The starting design is an antibody Fv modelled against a YCII-related domain-containing protein from Flavobacteriaceae. Every structure and outcome here is computed, and nothing is measured.

Target: MRKLILLLLFPFLISAQDNAENKSQFVALYTVGNLWDKDKEPQNQPYFKEHSAFLSKLRKEETITLGARFSDTGMIVLKATDLQSAKALLHQDVAIQNGLFTVEVHPFLPFYRGCLE

Starting design: VH: QVQLVESGGGVVRPGRSLRLSCAASGFTFSDRGMNWVRQAPGKGLEWVAYIRADGKIKHYRDSVKGRFTISRDDSKNTLYLQMNSLRTEDTAVYYCARGLGEYFFFFFPPNSLDVWGLGTTVTVSS VL: DIVMTQSPLSLSVTPGEPASISCRSSQSLVGFLDLNYLDWYLQKPGHSPQLLIYLASRRASGVPDRFSGSGSGTEYTLKISRVEAEDVGVYYCMQSVTYPKTFGQGTKLEIK

Predicted structure:
């Protein structure tokens, strides 16, 4: 077989990979909003199940690449085209829309490489 | 160094009371949910009670509800278990155990028990 | 209450050989964010319990990588790739998806 056929397909594969690399990383920081009732357990908060389902969907789609918590803050790292796209995506969550949680979104640029267990 | 040290165990007759204490050090006590877990001689582990970091939510196993009260004093970094109307089946080593991570909304319940005390022995016998 | 059932209740292992302990729950342990709220604890002889694995598969700080957890829903497994003498003790699974938190009966691991 001649290498010419493979060379003709190679530029198409490079273009597809470039599109996949157009997304950047963002960190989203969640804290409780004004709707949160400190006297209720989480599963009894309004929109808590919808929030869980929203983030789970993004995780299964591999839009969310990391989830963690620290102090009073929940954290995810996500892929998006730009900051406004990341904010717009996360504001589709009815828990954010109705003030169960508030979210801050920032550019995320890792400077050490490592693996979380 | 993170440390939990229980005290207040002893030998008592049925119907009497004891108060267990758990002294915490090496971490911000007010940020963590706290638990009591017990182990009867030669038996497995049995969860007893939980108190949320802010003290507003408490849970108990059914067999101790109404007899035991979990509480915390954040100014003293101390967890308590007031045990009233003690029964022979309450005989056990009692451990205090810290909830994994700060207790906040995002991962609920964050109920893993990442640090355990040395235990204090409670014996209820005639 | 969620009933946690461990098997085997006892096992003897030659040093360097693998070990596997299973845990079954009477109800699903899937909770928030579709995470599996299942922990593994080791109680070494004469010691307090220690956390090994949380959320079914996450190793606690300082736990050697020869310990691994897997499973979902109602069935979970703890594996030790090569058993060492320091691994002797009783292993417990615990669910924390709902109150009361409940432990399995324990699995005693011994060295042959």
């Amino acid at each position: 077989m001649r290498k010419l056929i493979l060379l003709l397909l190679f530029p198409f594969l490079i273009s597809a990979q470039d599109n996949a690399e157009n997304k950047s990383q963002f960190v989203a920081l969640y804290t409780v909003g004004n709707l949160w009732d400190k006297d209720k357990e989480p599963q009894n908060q309004p929109y808590f199940k919808e929030h869980s389902a929203f983030l789970s969907k993004l995780r299964k789609e591999e839009t969310i690449t990391l989830g963690a918590r620290f102090s009073d803050t929940g954290m995810i790292v996500l892929k998006a085209t730009d900051l406004q796209s990341a904010k717009a995506l996360l504001h589709q969550d009815v828990a954010i829309q109705n003030g169960l949680f508030t979210v801050e979104v920032h550019p995320f640029l890792p400077f050490y490489r490592g693996c979380l267990e | 160094q993170v440390q939990l040290v229980e005290s207040g165990g002893g030998v008592v007759r049925p119907g009497r009371s004891l108060r267990l204490s758990c002294a915490a050090s090496g971490f911000t006590f007010s940020d963590r949910g706290m638990n009591w877990v017990r182990q009867a001689p030669g038996k497995g582990l049995e969860w007893v009670a939980y108190i949320r970091a802010d003290g507003k939510i408490k849970h108990y196993r059914d067999s101790v509800k109404g007899r035991f009260t979990i509480s915390r004093d954040d100014s003293k970094n101390t967890l308590y278990l007031q045990m009233n109307s003690l029964r022979t089946e309450d005989t056990a080593v009692y451990y205090c155990a810290r909830g994994l991570g700060e207790y906040f909304f995002f991962f609920f319940p964050p109920n893993s028990l990442d640090v355990w005390g040395l235990g204090t022995t409670v014996t209820v016998s005639s | 209450d969620i009933v946690m059932t461990q098997s085997p209740l006892s096992l003897s292992v030659t040093p360097g050989e693998p070990a596997s302990i299973s845990c079954r729950s009477s109800q699903s342990l899937v909770g928030f964010l579709d995470l599996n709220y299942l922990d593994w604890y080791l109680q070494k002889p004469g010691h307090s319990p220690q956390l090994l694995i949380y959320l079914a598969s996450r190793r606690a700080s300082g736990v050697p990588d020869r310990f691994s957890g897997s499973g979902s829903g109602t069935e979970y497994t703890l594996k030790i790739s090569r058993v060492e003498a320091e691994d002797v003790g009783v292993y417990y699974c615990m669910q924390s998806v709902t109150y009361p938190k409940t432990f399995g009966q324990g699995t005693k691991l011994e060295i042959k």

Numbering is sequential along each chain, with binder residues marked VH or VL. In CDR-H3, VH Phe104, Phe105 and Phe106 cover a surface around target Tyr30, Val32 and Arg69. CDR-H2 meets the target loop from Lys38 to Glu41, CDR-L1 lies along the target's helical stretch from Phe48 to Lys60, and CDR-L2 reaches target Glu117. Each mutant is built from the incumbent, the best design so far, and compared with it.

## VH 56 and VL 33

Q: What happens with glutamine in place of VH Lys56 and valine in place of VL Leu33?

A: The mutant is predicted to bind worse. VH Lys56 forms a salt bridge with target Asp39, which neutral glutamine cannot do, and VL Leu33 rests on target Ser52 and Leu55, a longer reach for valine. Either mutation could matter, as no reliable pose emerges.

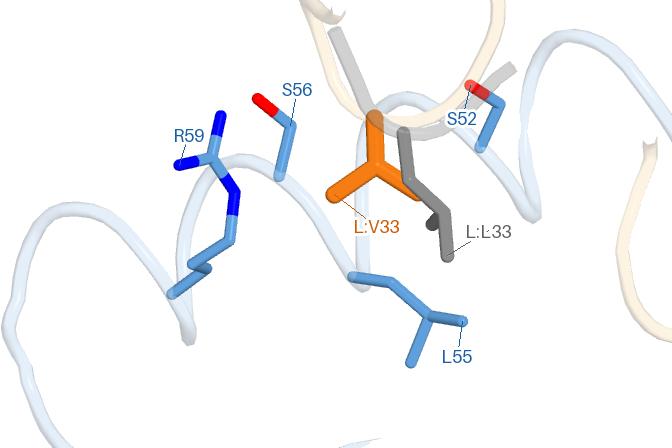
Valine in place of VL Leu33 near target Ser52 and Leu55, with the old side chain gray, the new one orange and target residues blue. The close-ups each come from a single predicted structure, whose polar contacts are dashed; a bond that most other predictions lack is treated as absent in the text.

## VH 103, 105 and 107

Q: What about aspartate in place of both VH Tyr103 and Phe107, with leucine in place of VH Phe105?

A: This mutant is far inferior by the score. VH Phe105 lies against target Tyr30, Val32, Trp36 and Phe101, while the other two rings only graze the target. Added charges beside this hydrophobic patch may be costly, but the pose is too uncertain to tell.

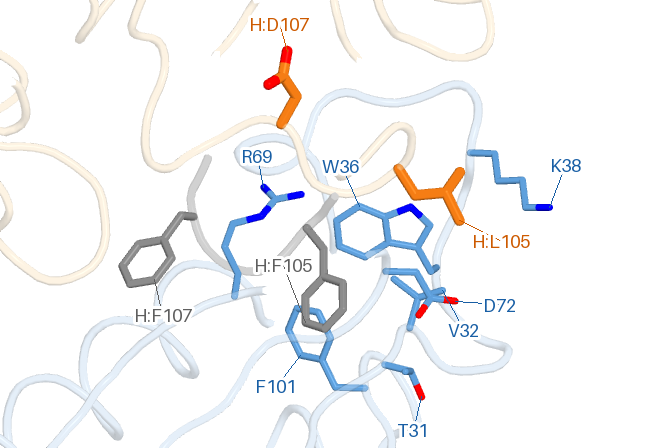
Leucine in place of VH Phe105 and aspartate in place of VH Phe107, overlaid on the earlier pose near target Val32, Trp36 and Arg69.

## VH 57, 105 and 108

Q: How does the design fare with glutamate in place of VH Ile57 and leucine in place of both VH Phe105 and Phe108?

A: It is predicted to bind far worse. VH Ile57 sits against target Glu41, where another acid could be repelled, and the leucines remove rings that meet target Trp36 and Pro42. Without a dependable pose, the cause stays open.

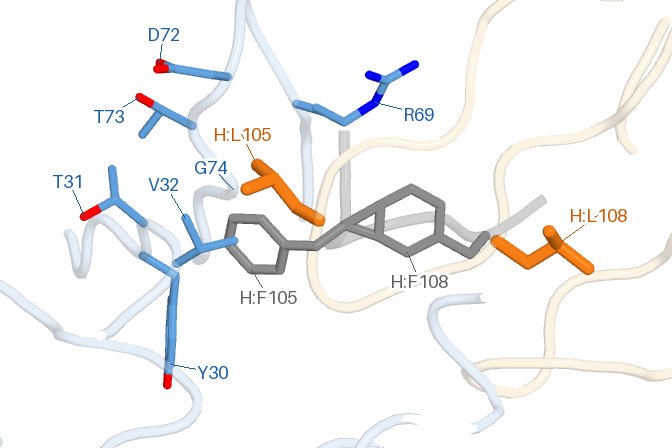
Leucine in place of VH Phe105 and Phe108, with target Tyr30, Val32 and Arg69.

## VH 52 and VL 34

Q: What follows from serine in place of VH Arg52 and phenylalanine in place of VL Asp34?

A: The pair is predicted to destabilize the complex. VH Arg52 hydrogen-bonds to the backbone of target Lys38 and Lys40, and VL Asp34 engages target Ser56 and Lys60. Serine probably lacks the reach and phenylalanine lacks the polarity, though the mutant cannot be placed reliably.

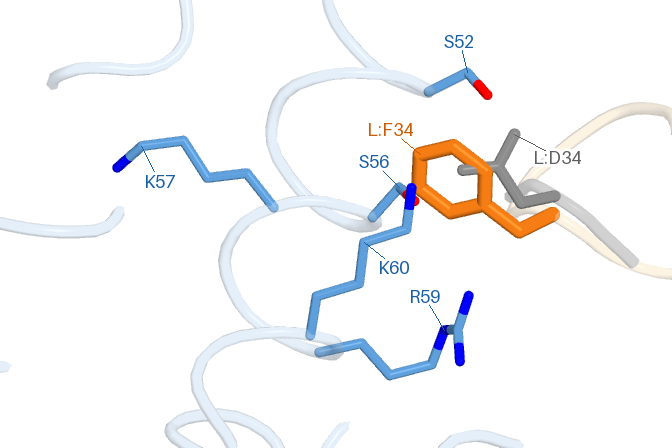
Phenylalanine in place of VL Asp34, overlaid on the earlier pose near target Ser56 and Lys60.

## VH 104 and 105, VL 32

Q: What comes of proline in place of VH Phe104, alanine in place of VH Phe105 and tyrosine in place of VL Phe32?

A: The mutant is superior by the score and becomes the incumbent. VL Tyr32 keeps the ring's packing and adds a hydrogen bond to target His51. VH 104 and 105 lose most of their contact, but VH Phe106 gains target Thr31, and VH Phe107 gains target Tyr30 and Leu55. Smaller residues may let their neighbours settle, although no single mutation can take the credit.

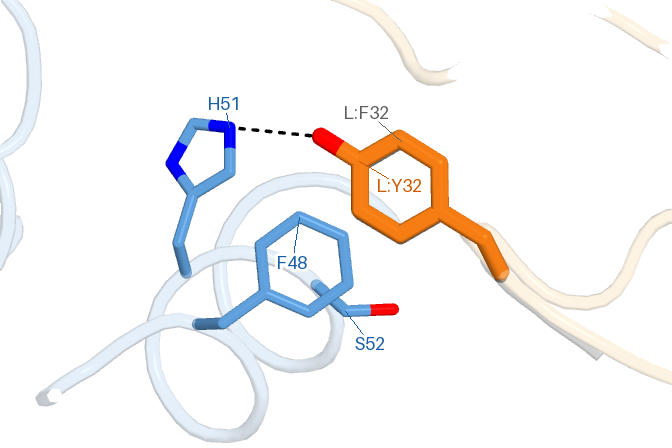
Tyrosine in place of VL Phe32, with target Phe48, His51 and Ser52.

## VH 52 and 106, VL 32

Q: What about asparagine in place of VH Arg52, threonine in place of VH Phe106 and phenylalanine in place of VL Tyr32?

A: Together they are predicted to be very harmful. VH 52 releases the backbone of target Lys38, and VH 106 leaves the patch around target Tyr30 and Phe101. The pose changes, moving the VL 32 ring from the helix to target residues 69 to 73, which suggests that anchoring contacts are lost.

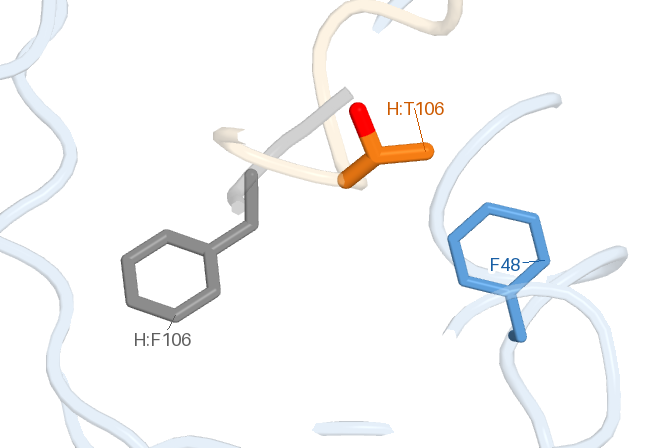
Threonine in place of VH Phe106 near target Phe48, with the old binder overlaid on the new pose.

## VH 102 and 106

Q: What happens with aspartate in place of VH Glu102 and isoleucine in place of VH Phe106?

A: The mutant is predicted to bind better, and both mutations carry forward. VH Asp102 loses a hydrogen bond to the backbone of target Ser71. VH Ile106 trades target Tyr30 for Val32 and Thr73, and the backbones of VH 104 and 106 now bond to target Arg69. A compact hydrophobic residue may let the loop sit closer, though the two mutations are not separated.

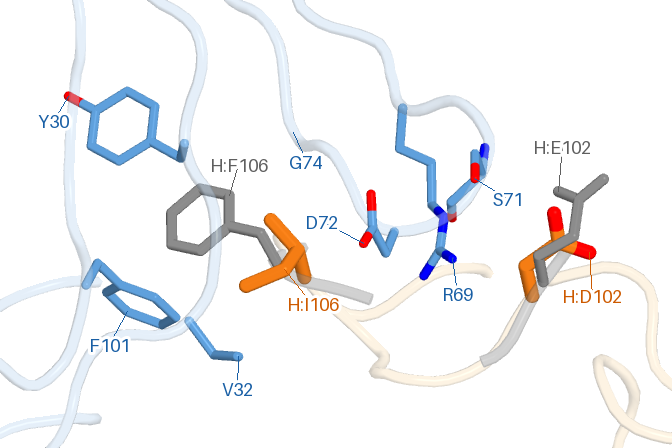
Isoleucine in place of VH Phe106 and aspartate in place of VH Glu102, with target Val32, Arg69 and Ser71.

## VH 108

Q: What does isoleucine in place of VH Phe108 do?

A: It is predicted to be harmful, so phenylalanine stays. The ring has no persistent target contact in the incumbent, whereas isoleucine rests on target Pro42 and Phe48. The contacts do not explain this result.

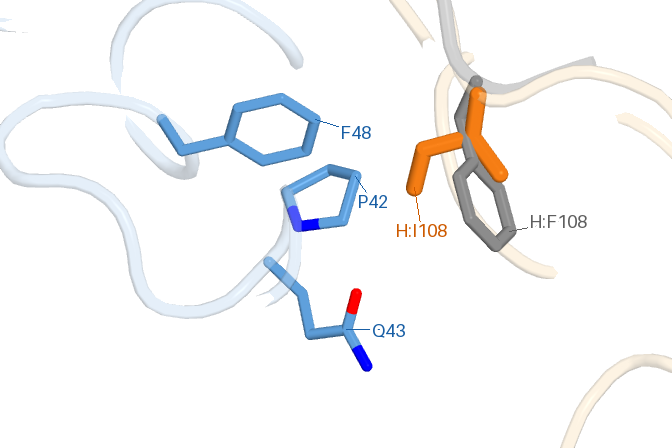
Isoleucine in place of VH Phe108, with target Pro42, Gln43 and Phe48.

## VH 106

Q: What does proline in place of VH Ile106 do?

A: It is predicted to stabilize the complex and joins the incumbent. Proline keeps the backbone bond to target Arg69 and most of the packing, exchanging target Gly74 for Tyr30. VH Pro104 loses its contacts with target Arg69 and Asp72, but VH Ala105, Phe107 and Phe108 gain packing against target Asp72, Arg69 and Phe48, respectively. Proline restricts the backbone and plausibly holds the loop in a shape that fits.

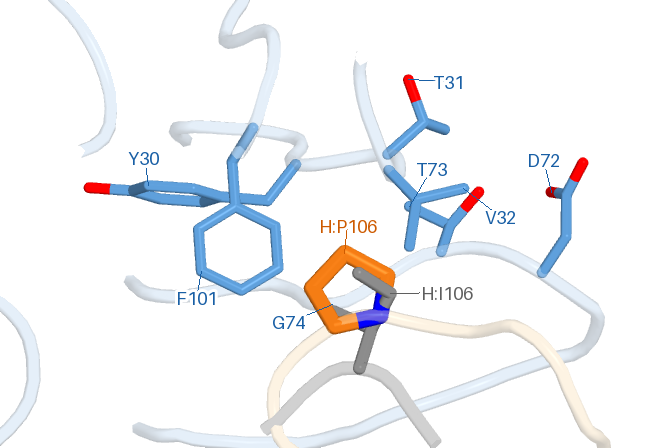
Proline in place of VH Ile106, with target Tyr30, Val32 and Phe101.

## VH 54, VL 58 and 99

Q: What follows from lysine in place of both VH Asp54 and VL Arg58, with glutamate in place of VL Tyr99?

A: By the score, the mutant is far inferior. VL 58 loses its hydrogen bond to the backbone of target Glu117, while VH 54 and VL 99 give up faint contacts. VH Arg52 gains a salt bridge to target Glu41, but VH Lys56 loses its own to target Asp39. The altered charges may disturb pairing along this loop.

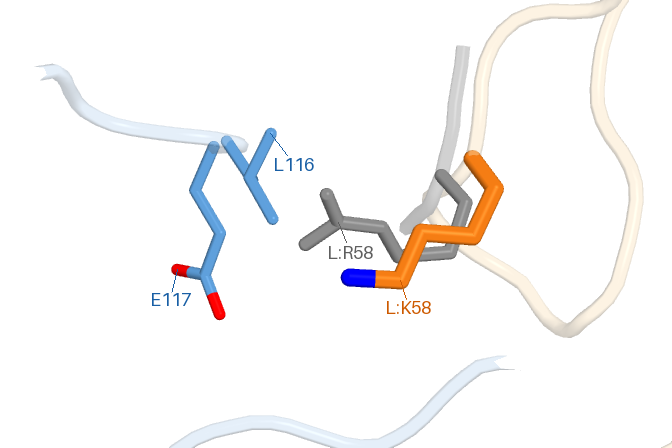
Lysine in place of VL Arg58, with target Leu116 and Glu117.

## VH 52

Q: How does glycine in place of VH Arg52 fare?

A: This mutation alone is predicted to destabilize the complex greatly. The hydrogen bonds to the backbone of target Lys38 and Lys40 vanish, and the pose changes. Arginine's long side chain, tipped with hydrogen-bond donors, appears to anchor the binder on this loop.

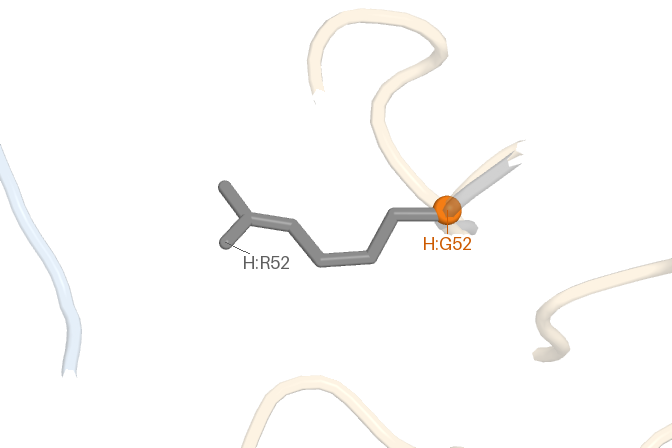
Glycine in place of VH Arg52, with the old binder overlaid on the new pose and no target residue near enough to draw.

## VH 106 and 107, VL 32

Q: What comes of asparagine in place of VH Pro106, histidine in place of VH Phe107 and serine in place of VL Tyr32?

A: The mutant is predicted to bind worse. Both new VH residues make hydrogen bonds, but VH 106 keeps its packing only with target Phe101, and VH 107 loses target Leu55, Met75 and Ile76. VL Ser32 retains only target Phe48. New polar bonds seem not to repay the lost hydrophobic packing.

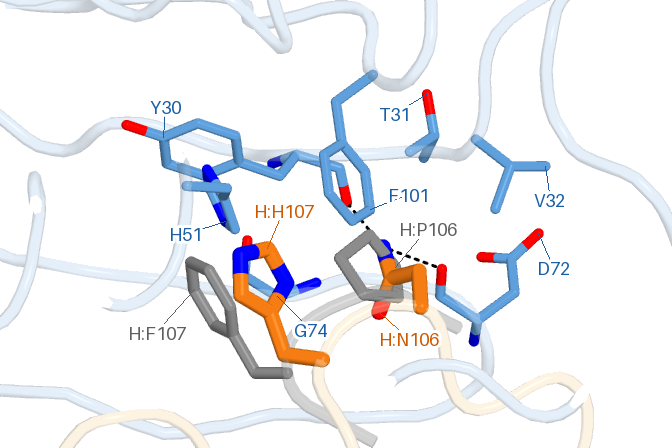
Asparagine in place of VH Pro106 and histidine in place of VH Phe107, with target Tyr30, His51 and Phe101.

## VH 59, 102 and 105

Q: What about tyrosine in place of VH His59, glutamate in place of VH Asp102 and proline in place of VH Ala105?

A: The combination is inferior by the score. VH Glu102 regains its bond to target Ser71, but VH 59 loses its hydrogen bond to target Glu41, and VH Pro105 only brushes the surface. VH Tyr103 also loses a hydrogen bond to target Trp36, so another proline may distort the loop.

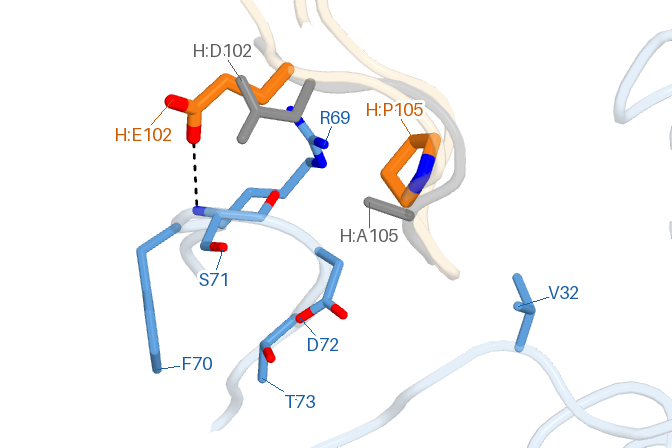
Proline in place of VH Ala105 and glutamate in place of VH Asp102, with target Arg69, Ser71 and Asp72.

## VH 52 and 103, VL 58

Q: What happens with aspartate in place of VH Arg52, phenylalanine in place of VH Tyr103 and glutamate in place of VL Arg58?

A: Predicted binding is far worse. Both arginines donate hydrogen bonds to the target backbone, which carboxylates cannot do, and neither replacement holds a contact. VH Phe103, lacking the hydroxyl, moves from target Trp36 to Pro42. The earlier glycine mutant suggests that losing VH Arg52 could explain much of this.

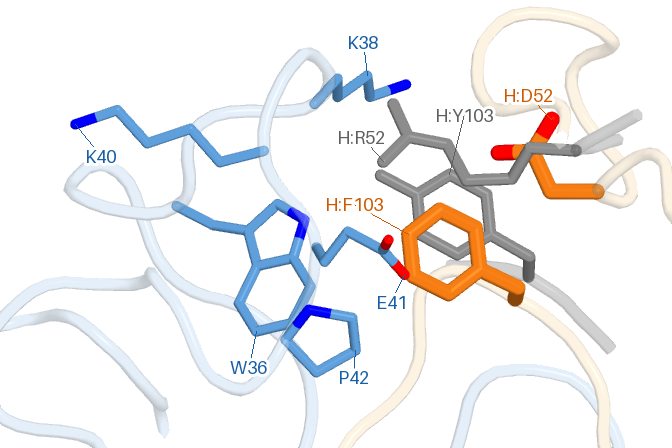
Phenylalanine in place of VH Tyr103 and aspartate in place of VH Arg52, with target Trp36, Lys38 and Lys40.

## VH 102, 104 and 109

Q: What follows from histidine in place of VH Asp102, tyrosine in place of VH Pro104 and aspartate in place of VH Pro109?

A: The set is predicted to be harmful. VH His102 keeps the same contacts, but VH 104 shifts from target Val32 to Lys38 and Asp72, and VH 109 leaves target Arg69 despite its complementary charge. Removing two prolines may loosen the loop.

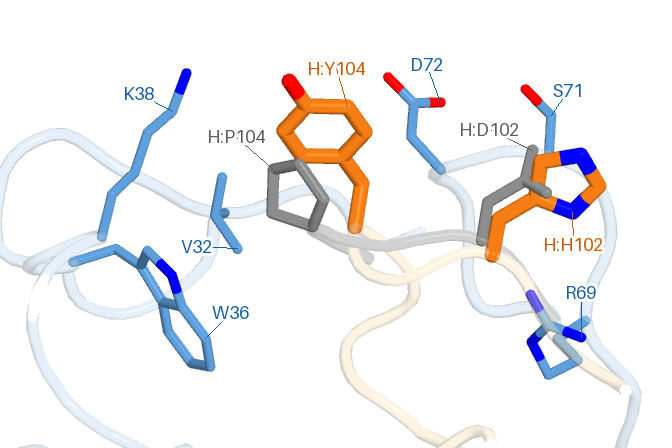
Tyrosine in place of VH Pro104 and histidine in place of VH Asp102, with target Val32, Lys38 and Asp72.

## VH 109 and VL 34

Q: How does the design fare with leucine in place of VH Pro109 and arginine in place of VL Asp34?

A: It is far inferior by the score. In the incumbent, VH Pro109 leans on target Arg69 and VL Asp34 pairs with target Lys60. A looser loop and charge repulsion are both plausible, but there is no trustworthy pose to check.

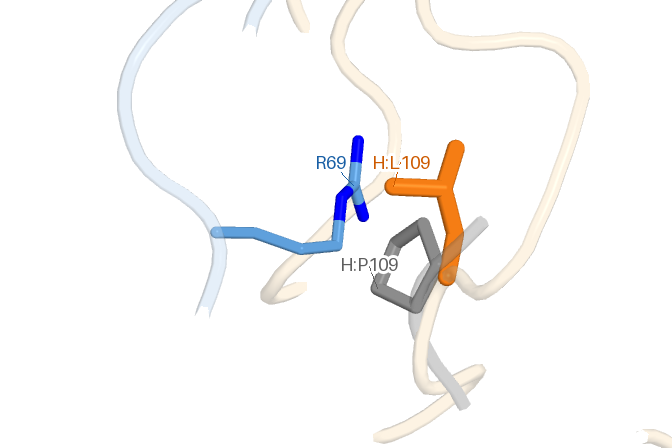
Leucine in place of VH Pro109, overlaid on the earlier pose near target Arg69.

## VH 105 and VL 33

Q: What comes of leucine in place of VH Ala105 and asparagine in place of VL Leu33?

A: The pair is predicted to destabilize the complex severely. VL 33 loses its backbone bond to target Ser52 and its packing against Leu55. VH 105 moves from target Asp72 to Arg69, while neighbouring contacts with target Trp36 and Val32 are lost. Added bulk in CDR-H3 and lost hydrophobic contact on the helix may both contribute.

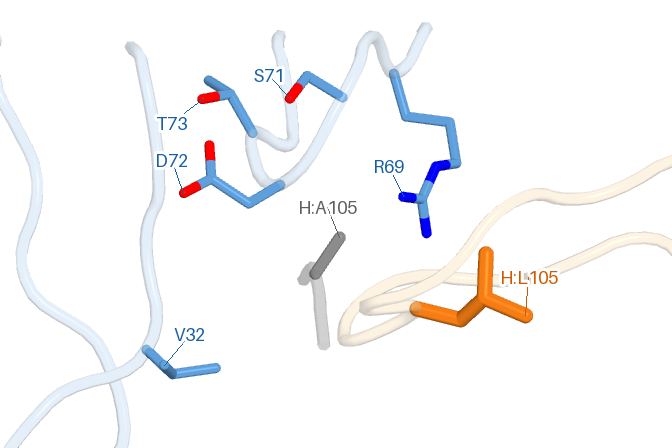
Leucine in place of VH Ala105, with target Val32, Arg69 and Asp72.

## The best design and what the target wants

The best design is the incumbent that gains VH Pro106: VH: QVQLVESGGGVVRPGRSLRLSCAASGFTFSDRGMNWVRQAPGKGLEWVAYIRADGKIKHYRDSVKGRFTISRDDSKNTLYLQMNSLRTEDTAVYYCARGLGDYPAPFFPPNSLDVWGLGTTVTVSS VL: DIVMTQSPLSLSVTPGEPASISCRSSQSLVGYLDLNYLDWYLQKPGHSPQLLIYLASRRASGVPDRFSGSGSGTEYTLKISRVEAEDVGVYYCMQSVTYPKTFGQGTKLEIK

It also carries VH Asp102, Pro104 and Ala105 and VL Tyr32. It is far superior to the start by the score, and its interface is predicted with confidence.

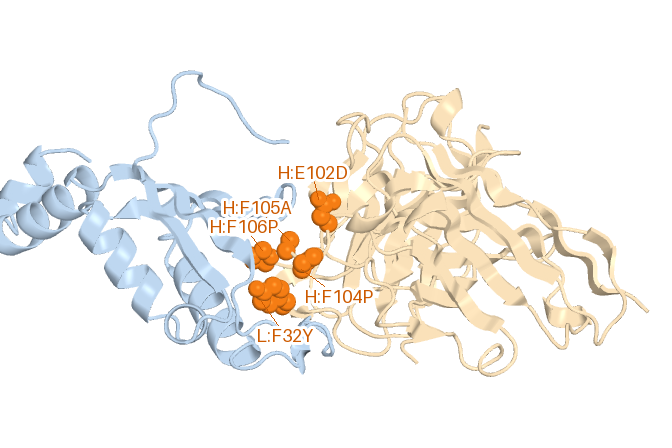
The final complex, with the target pale blue, the binder pale orange and side chains that differ from the start as orange spheres.

The predictions favor a CDR-H3 with compact, nonpolar residues at VH 104 to 106, flanked by aromatic ones. VH Pro106, supported by a single mutation, covers target Tyr30 to Val32, while VH Phe107 reaches target Leu55, Met75 and Ile76. VH Tyr103 bonds to target Trp36, phenylalanine is preferred over isoleucine at VH 108, and VH Pro109 and the loop's backbone hold target Arg69.

Around this core, the clearest predicted need is arginine at VH 52. Evidence from combined mutations also favors VL Tyr32 and Leu33 on the helix, hydrogen-bonding side chains at VH His59 and VL Arg58, and complementary charges at VH Lys56 and VL Asp34.

The predictions disfavor mutants that put polar residues at VH 106 or 107, enlarge VH Ala105, remove the loop's prolines or reverse charges at the rim, although each of these changes appears only alongside others.